Engineer: The target is a DUF4825 domain-containing protein from Staphylococcaceae.

Target sequence: MKTKLSFMSLLVGIMLLSACSGGSDDNLMDMGSLTEGSWMGYNGEAVENEEMMTTDYIDYDPSNTYEINRSSYVSYFNGEDFIETIQYSGEPPMTLNTVEEADRIMVSFNQYNEDSINLTTAE

Starting nanobody, numbered sequentially along the chain: QLQLVESGGGLVQAGGSLRLSCTASGSTNDMGWFRQGPGKEREFVAYILGSNGRTYYADSVKGRFTISRDNAKNTLYLQMNSLKSEDTAVYYCAAQAGPRDLRMVWGKGTRVTVSS

The predicted pose of the binder on its target:
Amino acid sequence: MKTKLSFMSLLVGIMLLSACSGGSDDNLMDMGSLTEGSWMGYNGEAVENEEMMTTDYIDYDPSNTYEINRSSYVSYFNGEDFIETIQYSGEPPMTLNTVEEADRIMVSFNQYNEDSINLTTAE
Amino acid sequence: QLQLVESGGGLVQAGGSLRLSCTASGSTNDMGWFRQGPGKEREFVAYILGSNGRTYYADSVKGRFTISRDNAKNTLYLQMNSLKSEDTAVYYCAAQAGPRDLRMVWGKGTRVTVSS
């Protein structure tokens, strides 16, 4: 007769897990492969900065519209060939420039934004 | 608000030299020079770090151009030597206001024309 009370405790735990996991499901950035201590510079060389982090390659399709919500550098590549780095800042969301030749990007950002920065497609 | 004022542009013969200056109205961190040639997109020229003064150059200017800054005068310089017609552009100064602010503030530019 007391088995129903134990299931109500389980539902509270499930709800807390769902609330904690909702923040990153649209984010295109791979936060598991960050290089610390540099950003990808304007000439395609790594620039030392202890407060910066840089992603690995992210698939990029120039037919999509992309938005980023924190100040960052975005480096555009065709394969491993560096094209350019563009600095984005201002009021979020910031729309990325379309770089027709690119098929991948890297994002460099300040470590203080690690848990809040999102790269998304605009739809 | 941080403001940047470039000067030193002008007409110069190919092979000649010119020094650009950029005076900042307030505190700066990283600073750099960018340029936009006729019918071209704006491109990177040179960058200097606020933290340690390290410099970075576009391949097209490496060995010919030198970026430097004078912190006492709050002024950024670009020494341009061995100028080529391809260096003809409007040159823009850019700066970050502080060490954690990635936003670039831009000057209005100074025109450099390299005659053959």

Analyst: All structures and binding outcomes here are computed predictions, not measurements.

Engineer: What happens with R54->Y and R100->S in the binder?

Analyst: The pair is predicted to destabilize the complex greatly. In the starting design, our reference, R54 forms a salt bridge with target E48, while R100 pairs with target E51 and rests against Y112. The mutant has no reliable pose. Losing both positive charges beside these acidic residues may be responsible.

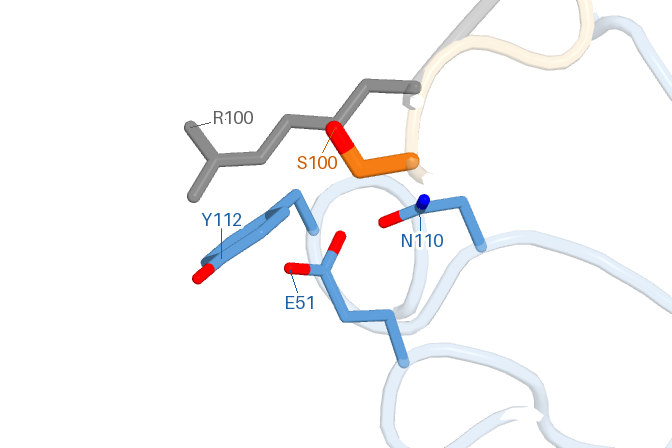
Binder R100->S is shown with the old side chain gray, the new one orange, and target E51, N110 and Y112 blue. In every panel, a dashed line is a polar contact in that particular model; the text goes by what most predictions agree on, which may be fewer bonds.

Engineer: What about Y56->N with R103->N?

Analyst: The modelled interaction gets much weaker. Binder Y56 lay against target V47, and R103 against target S89, but the mutant cannot be placed with confidence. Short, polar asparagines may cover those surfaces poorly.

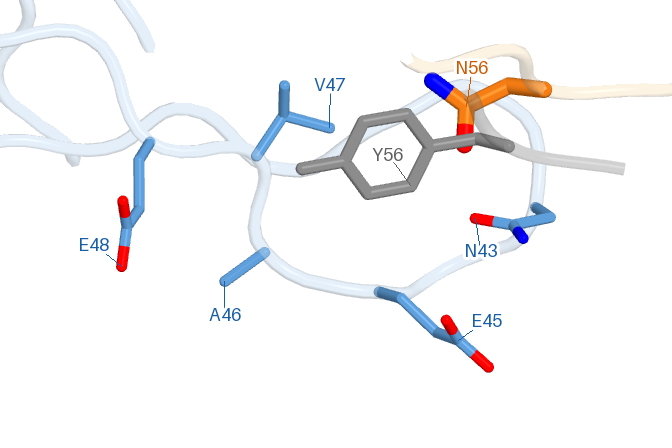
Binder Y56->N appears near target N43, E45 and V47.

Engineer: And Y47->W with Y56->W?

Analyst: That is computed to be highly unfavorable. Binder Y47, in the framework, nestled against target W39 and Y42, while Y56 covered target V47. No dependable arrangement emerges afterward. Tryptophan is still aromatic, so its extra bulk may be the trouble at either site.

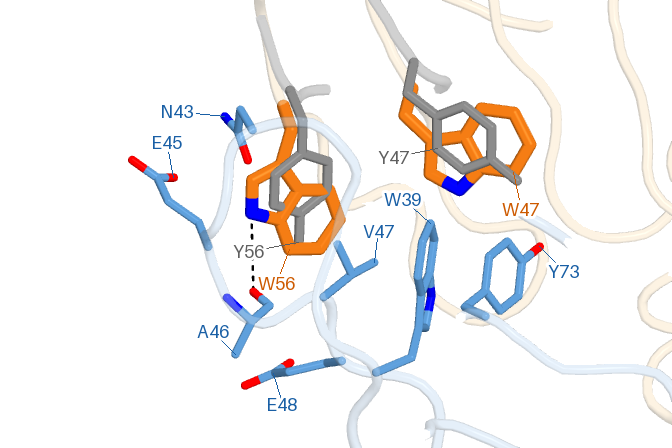
Binder Y47->W and Y56->W are drawn with target W39, V47 and Y73.

Engineer: How do Q96->F and L102->F fare in the binder's CDR3 loop?

Analyst: They are predicted to destabilize the complex severely. Q96 hydrogen-bonded to target Y73. L102 sat among target M52, S71, S72 and Y73, with a backbone hydrogen bond to Q87. The new pose is uncertain, though a rigid ring may not fit where leucine did.

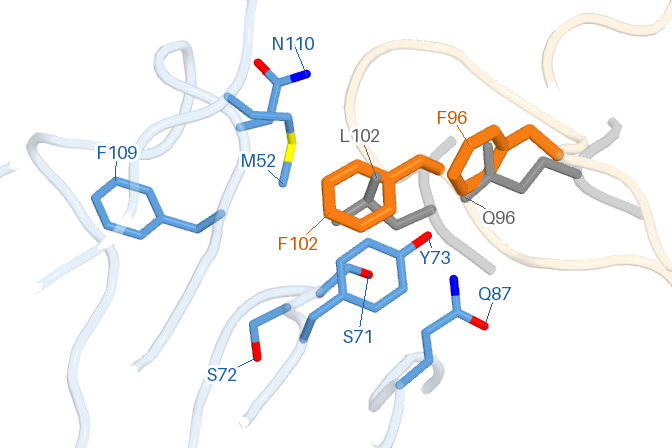
Binder Q96->F and L102->F are shown with target M52, Y73 and Q87.

Engineer: What does Y56->G do alone?

Analyst: It makes the modelled interaction far weaker, leaving no trustworthy pose. Glycine has no side chain to cover target V47 and also loosens the backbone. This position, in the binder's CDR2 region, probably needs some packing surface.

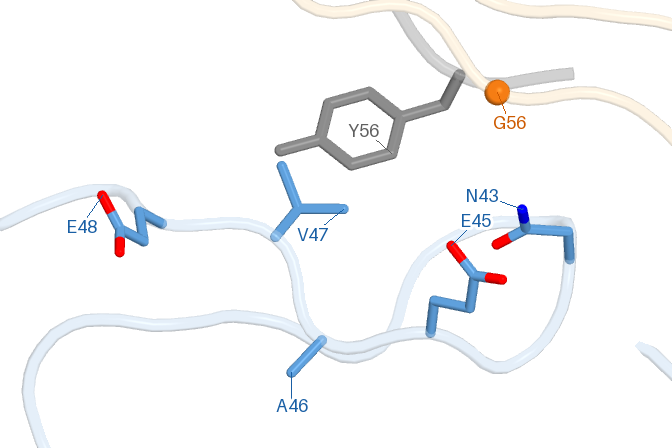
Binder Y56->G appears beside target E45, A46 and V47.

Engineer: And Y47->R?

Analyst: This replacement is computed to be very unfavorable. Tyrosine met the rings of target W39 and Y42, whereas the arginine mutant finds no convincing placement. A flexible, charged side chain seems a poor substitute on that aromatic patch.

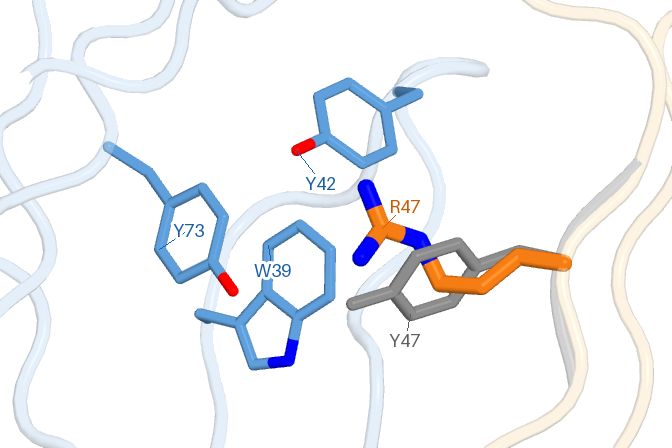
Binder Y47->R is laid onto the reference pose near target W39, Y42 and Y73.

Engineer: What comes of P99->Q?

Analyst: It is predicted to stabilize the complex, and this mutant becomes the reference. Proline only grazed target E51. Q99 makes a backbone hydrogen bond to target N110, and binder R100 now leans on N110 too. Removing the proline ring may let CDR3 settle more readily against the target.

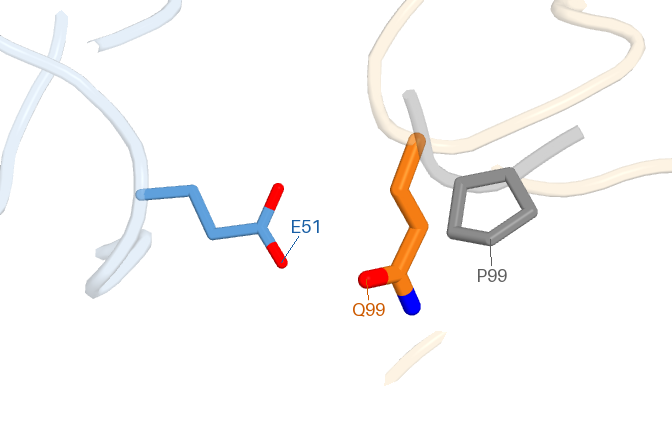
Binder P99->Q is drawn beside target E51.

Engineer: How about L102->Q?

Analyst: The modelled interaction gets much weaker. Glutamine keeps the backbone bond to target Q87 but loses the packing against M52, S71, S72 and Y73. Binder Q99 also loses its bond to target N110, and binder E41 approaches the like-charged target E84. A new backbone bond from binder M104 to target S89 does not compensate. The site appears to need a nonpolar side chain.

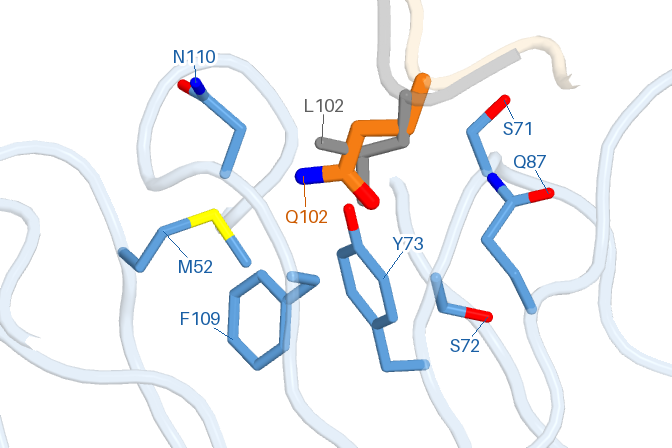
Binder L102->Q appears among target M52, S71, S72, Y73 and Q87.

Engineer: What about Q96->E with Q99->P?

Analyst: Together they are computed to be unfavorable. Binder position 96 trades its hydrogen bond to target Y73 for a glancing contact, perhaps because a charge is less suitable there. The restored proline keeps the backbone bond to target N110, so that bond does not strictly require glutamine.

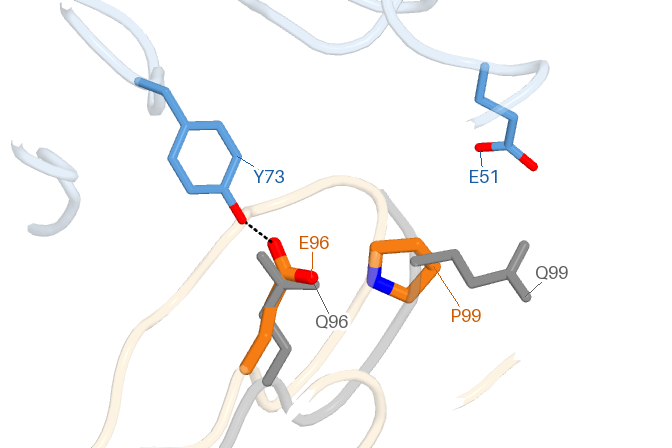
Binder Q96->E and Q99->P are shown with target E51 and Y73.

Engineer: And Y56->K with L102->K?

Analyst: These are predicted to destabilize the complex greatly. In the reference, binder Y56 contacts target E45 and V47, and L102 fills the site by target M52 and Y73. The mutant's placement is unresolved. Burying a charge at 102 is plausibly costly, but either lysine could contribute.

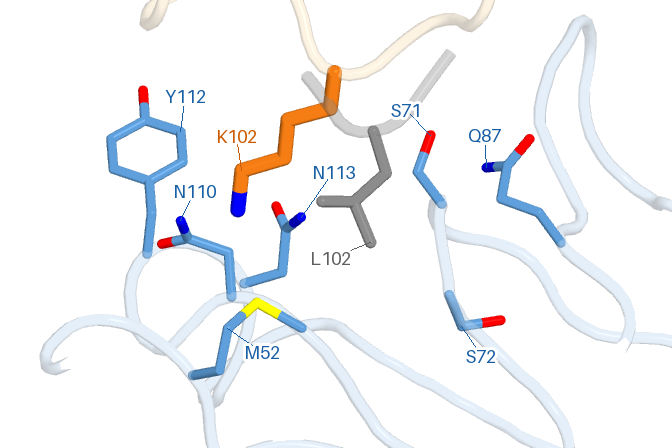
Binder L102->K is overlaid on the reference pose near target M52, S71, S72 and Q87.

Engineer: What do L102->I and R103->S give?

Analyst: The modelled interaction is essentially unchanged, so the reference stays. Isoleucine retains target S71, S72, Y73 and the Q87 backbone bond, while exchanging packing against M52 for Q87. Binder S103 hydrogen-bonds to target S89, which arginine only brushed. However, binder Q99 and R100 lose their contacts with target N110, and binder M104 leaves target Q87. Gains and losses may cancel, with another branched aliphatic residue tolerated at 102.

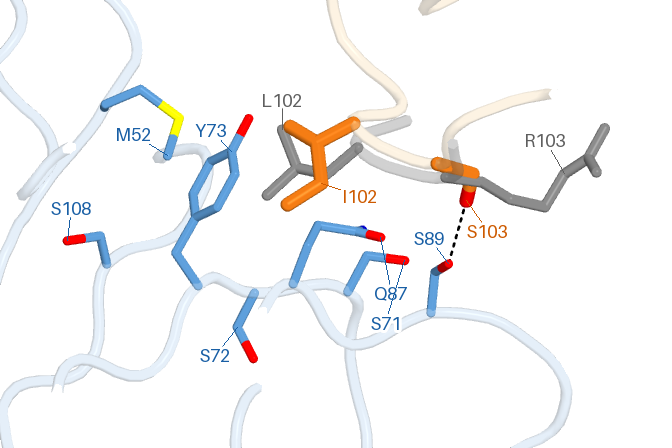
Binder L102->I and R103->S are drawn with target M52, Y73, Q87 and S89.

Engineer: How does G50->S do with Q99->P?

Analyst: The combination is computed to be unfavorable. Binder position 50 has no lasting target contact before or after. This time proline loses the backbone bond to target N110, while binder R100 and M104 come away from target N110 and Q87, respectively. Both returns to proline fare worse, consistent with glutamine suiting this loop, although each comes with another replacement.

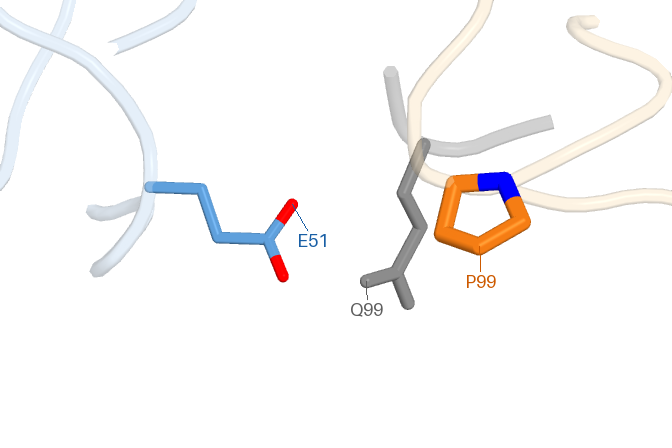
Binder Q99->P appears next to target E51.

Engineer: And G50->S with R100->Y?

Analyst: The modelled interaction becomes far weaker. S50 again makes no stable contact. Tyrosine keeps target Y112 but loses the arginine's packing against N110. Binder R54 gains a salt bridge to target E48, and Q99 a hydrogen bond to target E51, without rescuing the mutant. Arginine's reach may matter, though the contacts do not fully explain so large a drop.

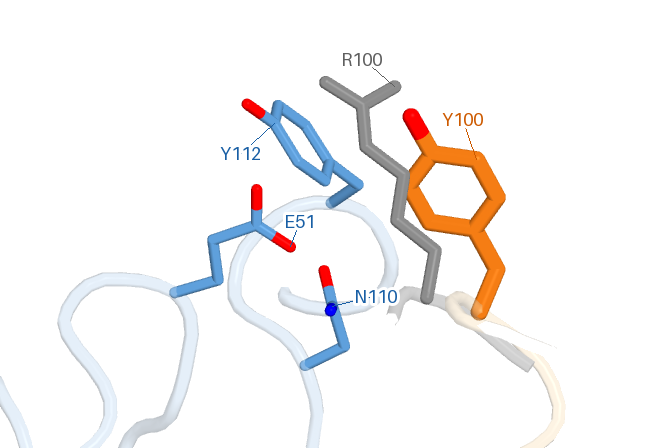
Binder R100->Y is shown with target E51, N110 and Y112.

Engineer: What about Y47->R with L102->G?

Analyst: They are predicted to destabilize the complex severely, and no credible pose remains. The binder gives up both the ring that met target W39 and Y42 and the leucine lodged by target M52 and Y73, probably removing two anchors together.

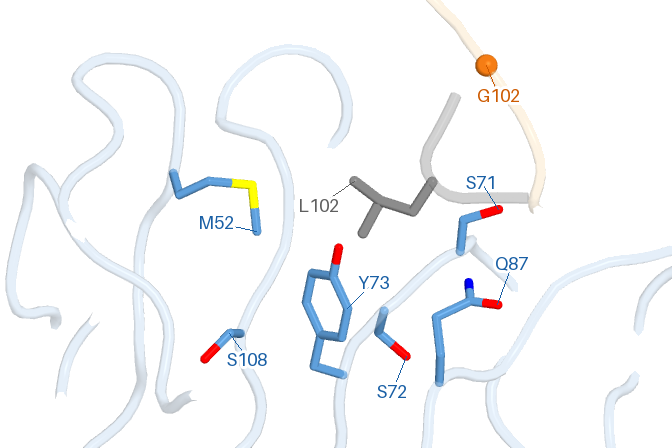
Binder L102->G is placed on the reference pose among target M52, S71, S72 and Y73.

Engineer: What follows from N29->D and R54->S?

Analyst: The modelled interaction gets stronger, and both join Q99 in the reference. Position 29, in the binder's CDR1, has no persistent target contact either way. R54 only skimmed target E45 in the previous reference, and serine makes no lasting contact. Binder Q99 gains a hydrogen bond to target N49. The benefit looks indirect, and the contacts do not reveal which replacement supplies it.

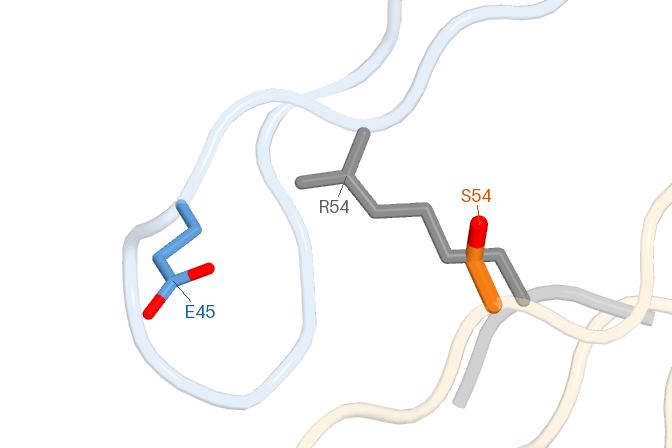
Binder R54->S is drawn near target E45.

Engineer: How does Y47->S fare?

Analyst: It is computed to be strongly unfavorable, with no reliable pose. Serine keeps a hydroxyl but lacks the ring that lay against target W39 and Y42. Together with the arginine result, this suggests that the tyrosine ring matters.

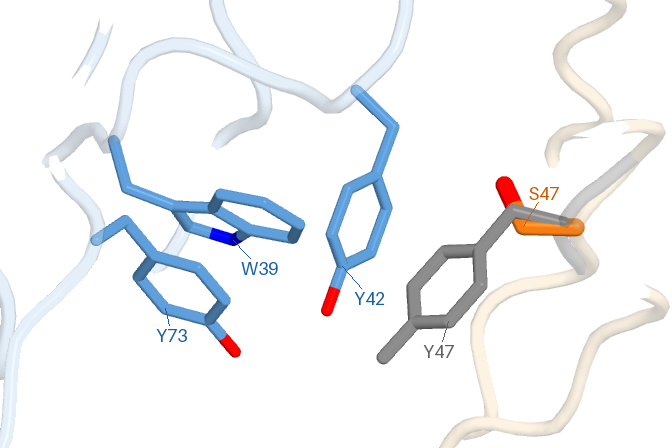
Binder Y47->S is superimposed on the reference pose beside target W39, Y42 and Y73.

Engineer: And Y56->M with Q96->L?

Analyst: This pair is predicted to stabilize the complex and is carried forward. Binder position 56 shifts from target E45 and V47 to G41, Y42 and N43. L96 gives up the hydrogen bond to target Y73, only lightly touching it and Q87. Binder F44 and Y57 lose their contacts with target N43, and binder K62 its salt bridge to target E45. Flexible, nonpolar methionine may fit well enough to offset those losses, but neither replacement can be credited alone.

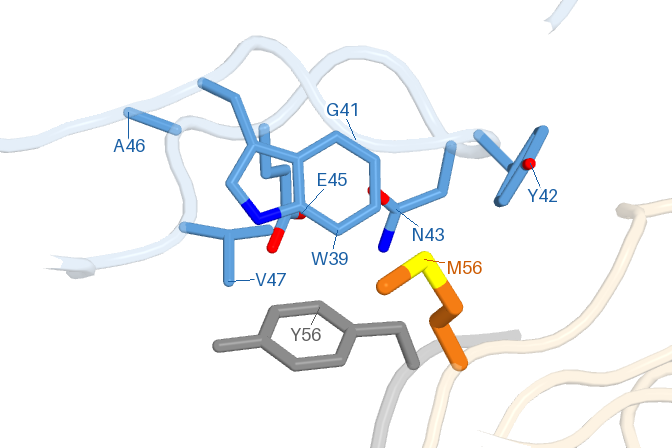
Binder Y56->M appears with target G41, Y42, N43, E45 and V47.

Engineer: Which design is best overall?

Analyst: The one carrying N29->D, R54->S, Y56->M, Q96->L and P99->Q. Its modelled interaction is far stronger than the starting design's, and its interface is predicted with confidence.

Final sequence: QLQLVESGGGLVQAGGSLRLSCTASGSTDDMGWFRQGPGKEREFVAYILGSNGSTMYADSVKGRFTISRDNAKNTLYLQMNSLKSEDTAVYYCAALAGQRDLRMVWGKGTRVTVSS

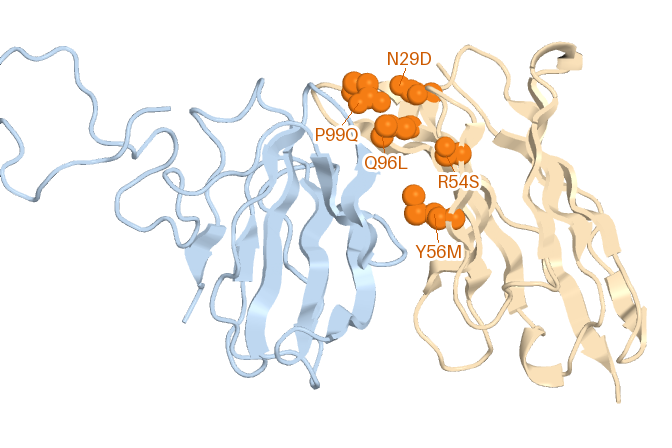
The whole final complex shows the target in pale blue and the binder in pale orange, with side chains that differ from the start as orange spheres.

Engineer: What does this target want from a binder?

Analyst: The predictions favor two packing anchors. One is tyrosine at binder 47 against target W39 and Y42, with binder F34 and F44 also meeting Y42. The other is a branched aliphatic residue at binder 102, against target S71, S72 and Y73 and backbone-bonded to Q87. Leucine there also reaches target M52, while isoleucine is tolerated alongside R103->S.

Around those anchors, they favor a sizeable, uncharged side chain at binder 56, best seen as methionine paired with L96. Glutamine at binder 99 supplies hydrogen bonds to target N49 and N110, and arginine at binder 100 spans target N110 and Y112.

They argue against arginine or serine at binder 47, glycine at 56, proline at 99 and glutamine at 102. Larger rings at 47, 56 or 102, lysine at 56 or 102, and replacing R100 also look risky, though that evidence comes only from paired replacements. The starting salt bridges appear dispensable, since the final design retains none of them.